Fitting a minibinder to a tail fiber assembly protein

The surface this binder covered was a patch of helices and loops, greasy in the middle and edged with polar and charged side chains. It belonged to a tail fiber assembly protein from the Enterobacter cloacae complex. All structures and binding outcomes here were computed, not measured.

Target sequence: MKIKDIYYPYEPVEKKLIEDANFIKENTGMDVIFLRTEDGRLWHEMQFNYSTDKLKLVCDADGVIIMFSTDATLLNPVNCAVVEIDVADVPKGLDTSQEWVYREGVIERREYTKEEYIQKARDELIYKLSEIAAVITPLQDAVDLGISTEYEENKLNELKRYRVMLNRVEISEAPIIDWPESPL

Starting 64-residue minibinder: MSKRLKKRIREALIKYAIDNGEEAEDGQIFYNMLMNAIFYPSDEAQKEKVRAVLEAKGIDLDLN

Folding the sequences together gives this model.
């Protein structure tokens, strides 16, 4: 279910807004980003139209909650929608970890598809392999040069065994994966 | 920046707009534009940038 009414950057034509943006640029070095929905609703106007006693959620196109506040003027919904929810309906522990989604009026824990779980597992596998490659290389060099210690040889063998086990991981079994124990 | 400090800045910009013959909404819009522009700088950099804007408008507000 895709979120509608997303705010996108746009270039205003109002002289006052352009002058104020230039003033801010001149005095801060920072560019003002103006936001508008596809049907023309302006963020700098809509910020006044939210209820003061509700929580405003900033959500991306997939409904993932990026930020939230009871004060809409503290939000910056670049490429995001803004929706309201009664404070009573906010689950305990809501945070900005991107593990929370807004869907059809309800805040829920994020559920991943099978393919998303596989991609997360693939990324973790790549990270783990990269991590040990940095340790294996100097140990292998010491062995190759004949200057290794017994400790270094034992560590190298441990790391090589772990690398073999990592390469045997079936990421297609995500999210239930039997990761080998890291020797690090 | 703290919520209390942000409120003080907003109120000062609203007062400035009214004192210059504009509407309170115009001051609020300017505040929103400023906060959005500096959203990502560090807290210390945010205060420096706000101070520069307030000084350029002649607004005397202690940000510390």

The binder's second helix made most of the initial contacts. Its Phe30, Met33 and Leu34 gathered around target Ile24, while its Glu25, Gln28 and Ile29 leaned on target Phe48. Each mutant was compared with the best design so far, called the parent.

When p.Asn36Gln and p.Pro41Gln were introduced, predicted binding improved. Binder Asn36 had only grazed the target, but the longer glutamine hydrogen-bonded to the backbone of target Ile33. Binder Gln41 also reached target Met30, where proline had made no lasting contact. Either could have helped, and both were kept.

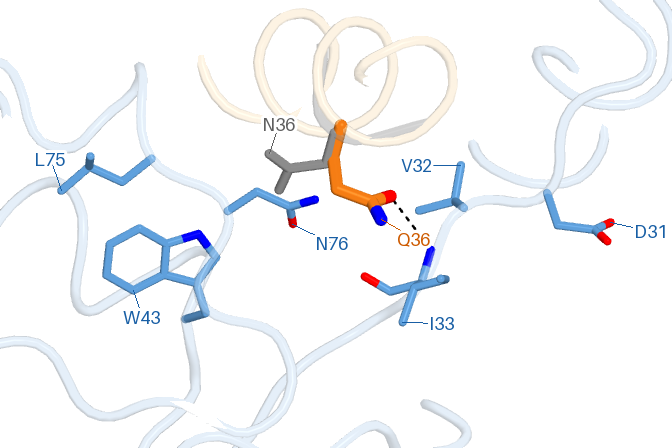
Binder p.Asn36Gln near target Ile33 and Asn76, with the old side chain gray, the new one orange and target residues blue. Throughout, dashed lines are the polar contacts of just the one model drawn; a bond that most other predictions lack is treated as absent in the text.

The pair p.Glu22Ile and p.Leu34Arg was worth a look, because it badly impaired predicted binding. No reliable pose emerged. Isoleucine could not keep the glutamate's salt bridge to target Lys16, and arginine probably put a charge against greasy target Ile24.

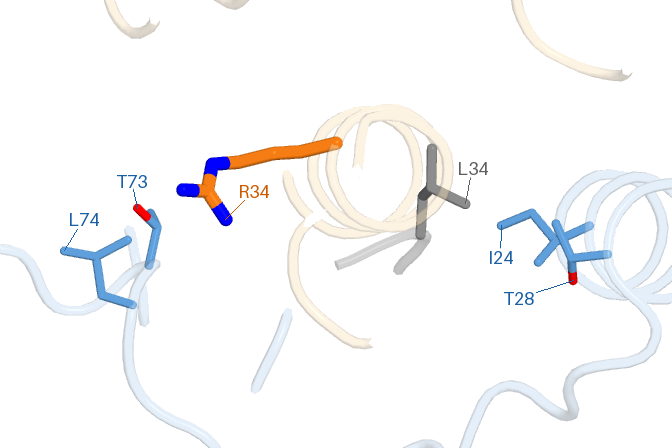
Binder p.Leu34Arg overlaid on the parent's pose, near target Ile24 and Thr28.

If p.Met33Trp and p.Gln36Leu were made, binding would be expected to suffer severely. The mutant could not be placed with confidence. Tryptophan may have overfilled the methionine's niche among target Ala21, Ile24 and Val32, and leucine's side chain could not hydrogen-bond to target Ile33.

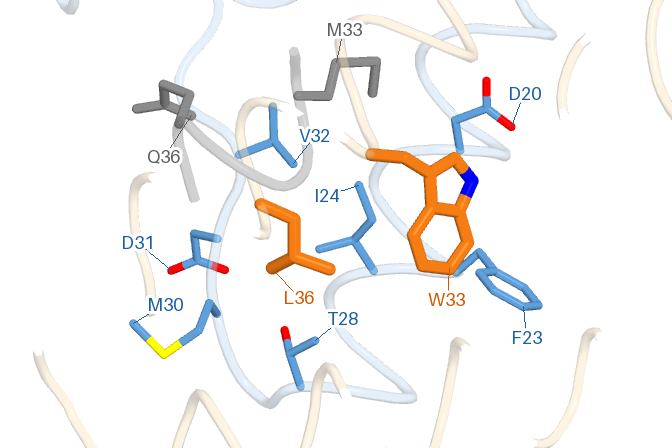
Binder p.Met33Trp and p.Gln36Leu on the parent's pose, near target Ile24 and Val32.

Bearing p.Glu22Asp and p.Phe30His, the binder was predicted to bind far less strongly. It sat differently, without the bridge to target Lys16. Phenylalanine had rested on target Asp20, Phe23 and Ile24, whereas histidine lay against target Ile33 and Asn76, perhaps being too polar for the original patch.

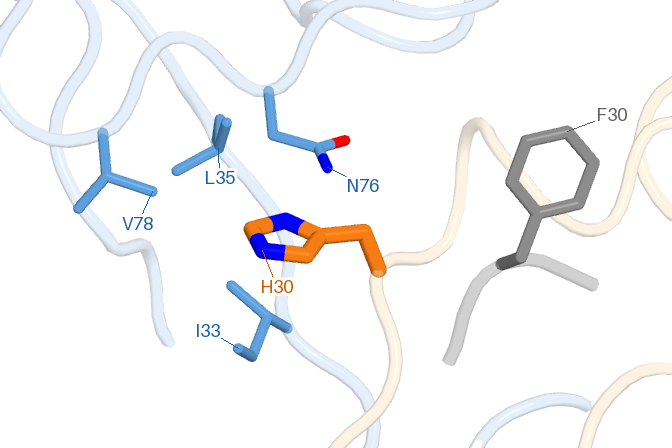
Binder p.Phe30His near target Ile33 and Asn76, with the parent overlaid on the new pose.

When p.Leu34Asp and p.Phe39His were introduced, predicted binding fell sharply, leaving no trustworthy pose. The leucine had covered target Ile24, and the phenylalanine had met target Met67 and Asn76. Both replacements were more polar and probably costlier to bury.

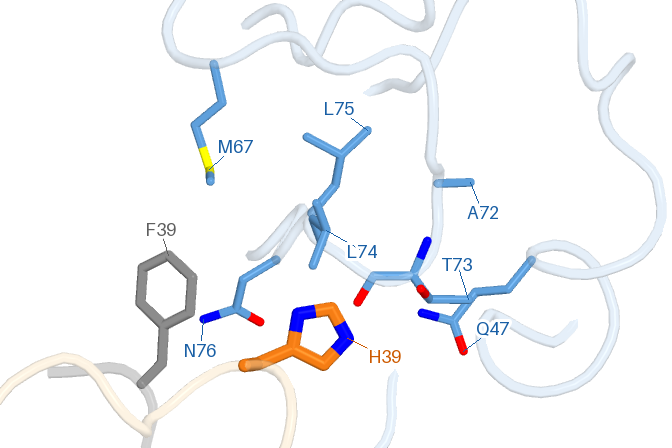
Binder p.Phe39His on the parent's pose, near target Met67 and Asn76.

The pairing of p.Ile29Leu and p.Gln41Ile deserved a look, because it greatly weakened modelled binding. Binder residue 29 stayed on target His44 but traded target Phe48 for Asp20, while binder residue 41 let go of target Met30. Even moving a side chain's branch point may have mattered here.

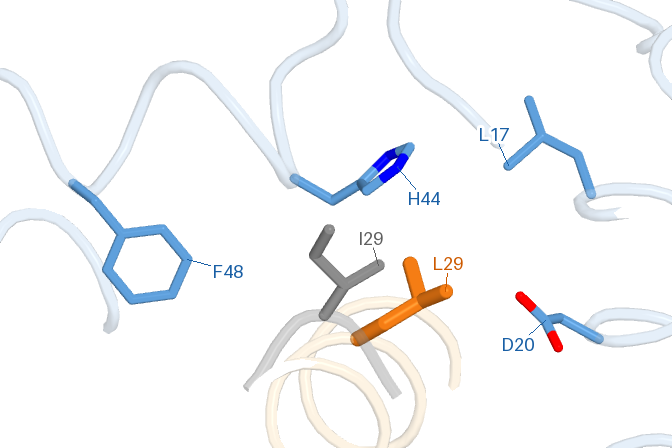
Binder p.Ile29Leu among target Asp20, His44 and Phe48.

Were p.Gln28His and p.Val53Lys made, binding would be badly compromised, by the prediction. The glutamine had leaned on target Phe48, and the valine had only skimmed target Phe23, Asn27 and Thr28. A long, charged lysine may have fitted poorly there, but without a dependable pose the cause stayed unclear.

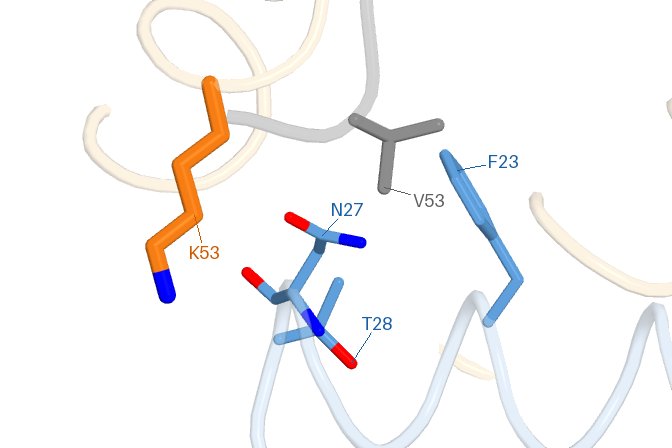
Binder p.Val53Lys on the parent's pose, near target Phe23, Asn27 and Thr28.

Carrying p.Met33Leu and p.Ala37Ser, the binder had about the same predicted strength, so the parent stayed. Leucine retained the methionine's contacts with target Val32 and Phe34 but lost those with Asp20, Ala21 and Ile24. Serine, like alanine, sat on target Val32. A new hydrogen bond from binder Gln36 to target Asn76 may have offset the lost packing.

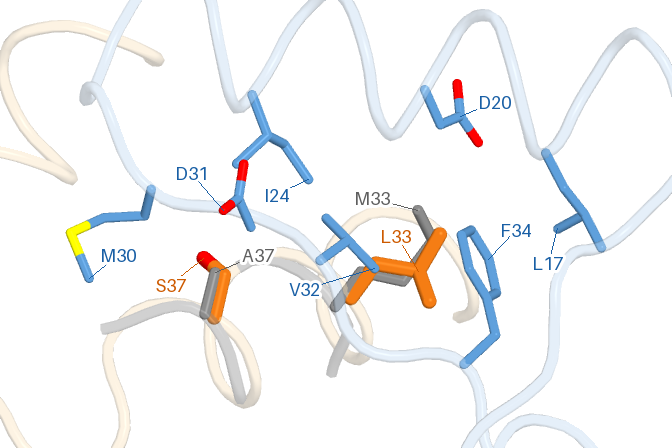
Binder p.Met33Leu and p.Ala37Ser near target Val32 and Phe34.

When p.Glu22Asp and p.Met33Leu were introduced, predicted binding held steady, and neither was kept. Leucine again touched target Val32 and Phe34, and aspartate preserved the bridge to target Lys16. That made p.Phe30His the likelier culprit in the earlier pairing with p.Glu22Asp.

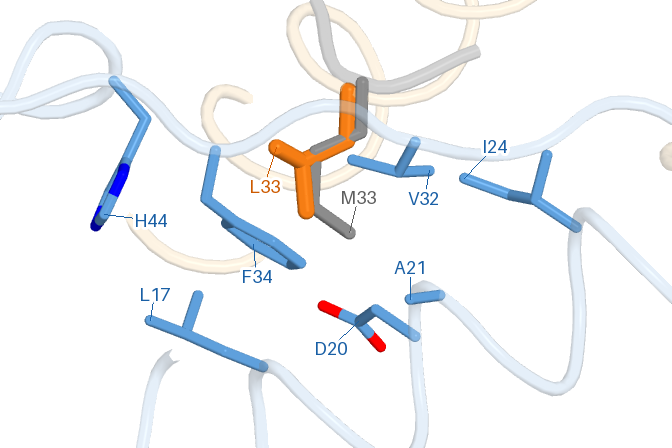
Binder p.Met33Leu among target Ile24, Val32 and Phe34.

The pair p.Val53Leu and p.Lys57Leu was notable for leaving predicted binding about where it was. Binder Leu53 reached farther than valine, settling against target Phe23, Ile24, Asn27 and Thr28. Binder residue 57 stayed on target Phe23, but binder Ala56 lost that contact. The parent was retained.

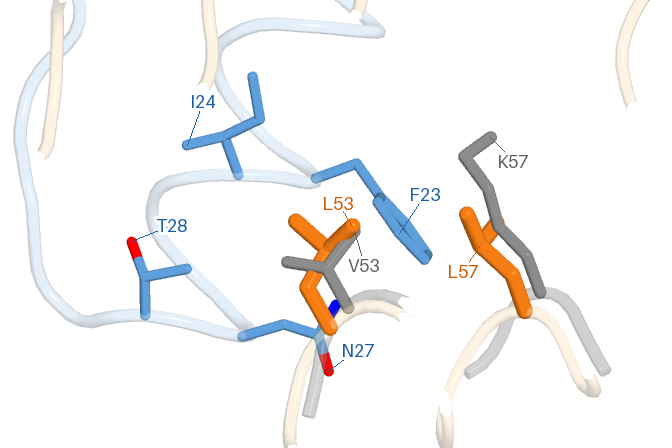
Binder p.Val53Leu and p.Lys57Leu beside target Phe23 and Ile24.

If p.Asn32Glu and p.Ala37Asn were made, binding would be expected to drop steeply. No convincing pose was found. The parent's Asn32 had hydrogen-bonded to target Gln47, and its Ala37 had nestled against target Val32, so larger side chains may have crowded either spot.

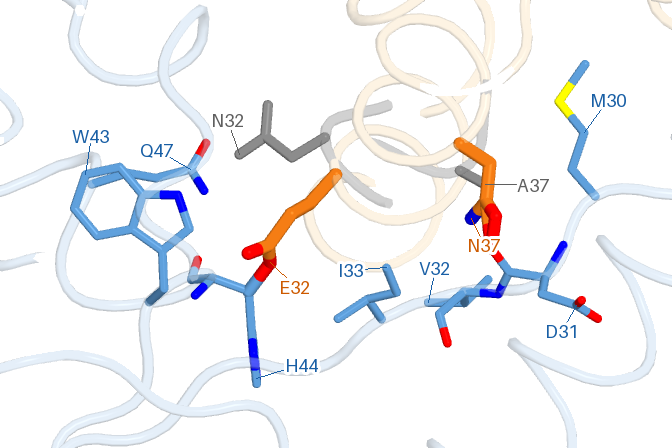
Binder p.Asn32Glu and p.Ala37Asn near target Val32, His44 and Gln47.

Bearing p.Glu22Arg and p.Ala56Gly, the binder was predicted to bind much more weakly. Arginine bridged to target Asp20 but brought a positive charge close to target Lys16, the glutamate's former partner. Glycine gave up alanine's contact with target Phe23 and may have loosened the helix. Binder Ile29 also slipped off target Phe48.

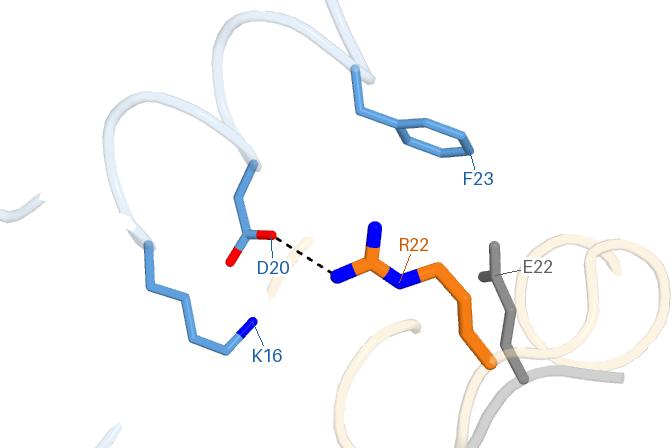
Binder p.Glu22Arg near target Lys16 and Asp20, with the parent overlaid on the new pose.

When p.Tyr40Asn and p.Lys49Met were introduced, predicted binding improved, and this mutant became the parent. Binder residue 40 lost only a glancing contact with target Asn76. Methionine lay on target Thr28 and Met30 as lysine had, perhaps more comfortably without the charge. Elsewhere, binder Lys6 gained a salt bridge to target Asp71, and binder Asn32 switched its hydrogen bond from target Gln47 to the backbone of target His44.

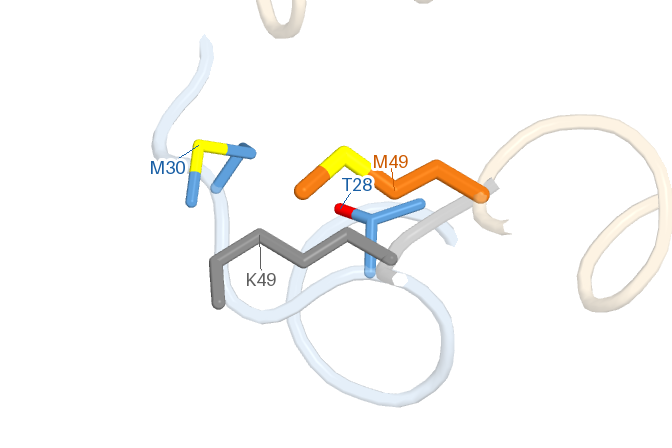
Binder p.Lys49Met beside target Thr28 and Met30.

The combination of p.Gln28Met and p.Ala56Thr merited a look, because it impaired predicted binding. Methionine stayed on target Phe48, and threonine kept target Phe23 while adding a hydrogen bond to target Asn27, so local contacts did not explain the decline. The cost may have lain elsewhere, as binder Lys6 lost target Asp71 and binder Asn32 reverted from target His44 to Gln47.

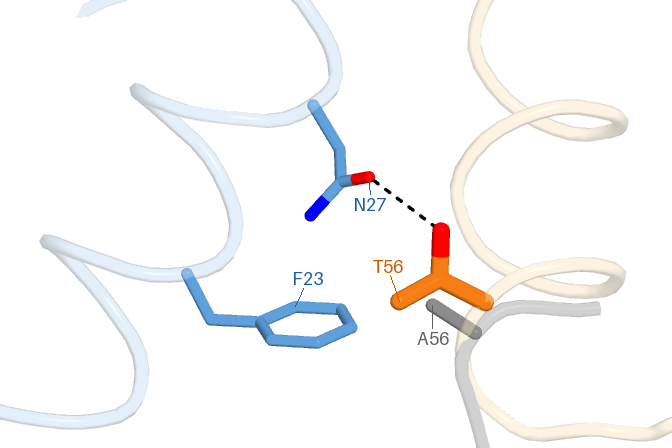
Binder p.Ala56Thr beside target Phe23 and Asn27.

If p.Tyr31Phe and p.Phe39Leu were made, binding would be expected to improve, and both were carried forward. Either ring at binder position 31 merely brushed target Thr73. Leucine, however, settled onto target Leu74, which phenylalanine had only grazed, suggesting a better hydrophobic fit. Binder Lys3 and Lys6 also gained hydrogen bonds to target Thr70 and Thr73, respectively.

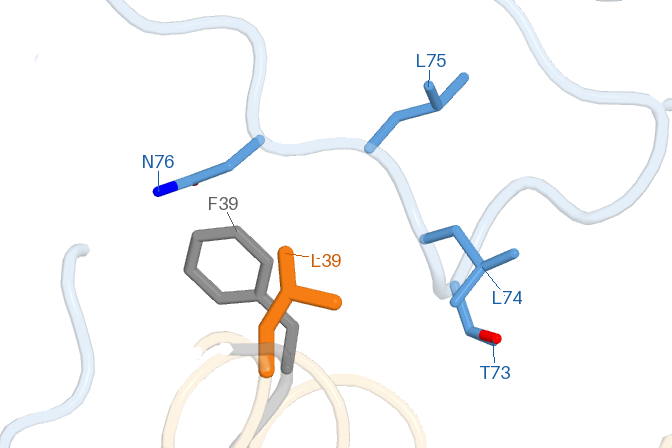
Binder p.Phe39Leu near target Thr73, Leu74 and Asn76.

Carrying p.Lys6Ser and p.Ala52His, the binder was predicted to bind less strongly. Short, neutral serine lost the lysine's bridge to target Asp71 and its hydrogen bond to target Thr73. Histidine made fuller contact with target Asn27 than alanine had, apparently without making up the loss.

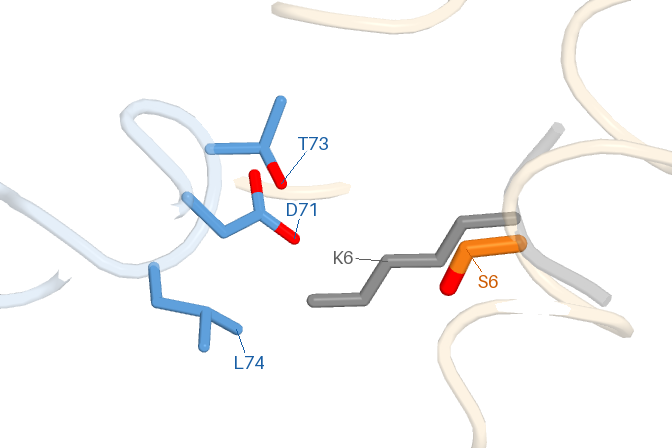
Binder p.Lys6Ser near target Asp71 and Thr73.

When p.Ile29Pro and p.Asn32Asp were introduced, predicted binding declined steeply. Proline lost the isoleucine's contacts with target Glu45 and Phe48 and probably distorted the helix. Aspartate touched target Phe48 instead of bonding to the backbone of target His44, and the binder's first helix let go of target Thr70 and Asp71.

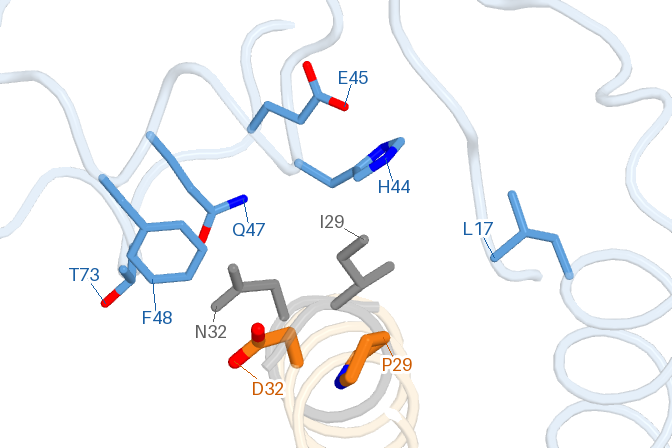
Binder p.Ile29Pro and p.Asn32Asp near target His44, Glu45 and Phe48.

The best design overall combined p.Tyr31Phe, p.Asn36Gln, p.Phe39Leu, p.Tyr40Asn, p.Pro41Gln and p.Lys49Met. It had a confidently modelled interface and was predicted to bind far better than the start.

Final sequence: MSKRLKKRIREALIKYAIDNGEEAEDGQIFFNMLMQAILNQSDEAQKEMVRAVLEAKGIDLDLN

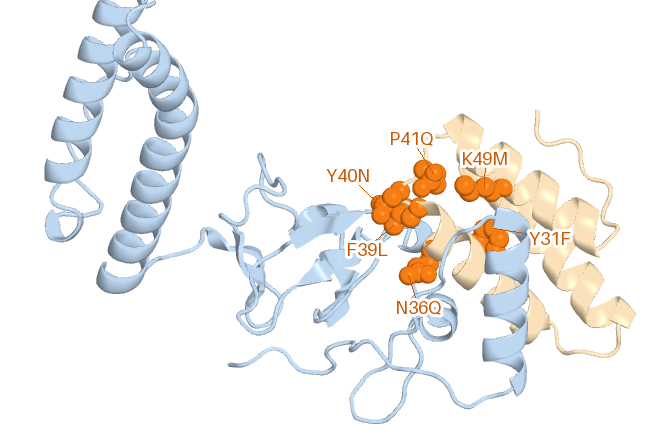
The whole final complex, with the target pale blue, the binder pale orange and side chains that differ from the start as orange spheres.

For this target, the predictions favored a binder helix with a hydrophobic face: Ile29 against target Phe48, Phe30 and Leu34 against target Ile24, and methionine or leucine at 33 plus a small residue at 37 against target Val32. Around that core, they favored binder Asn32 and Gln36 bonding to the target's backbone, Leu39 on target Leu74, and Gln41 and Met49 on target Met30. At the edges, they preferred an acid at binder position 22 facing target Lys16, and a lysine at binder position 6 facing target Asp71.

They disfavored charge or excess bulk on the hydrophobic face, a positive residue beside target Lys16, and proline or glycine in the contacting helices. Because mutations came in pairs, each single-position preference remained an inference.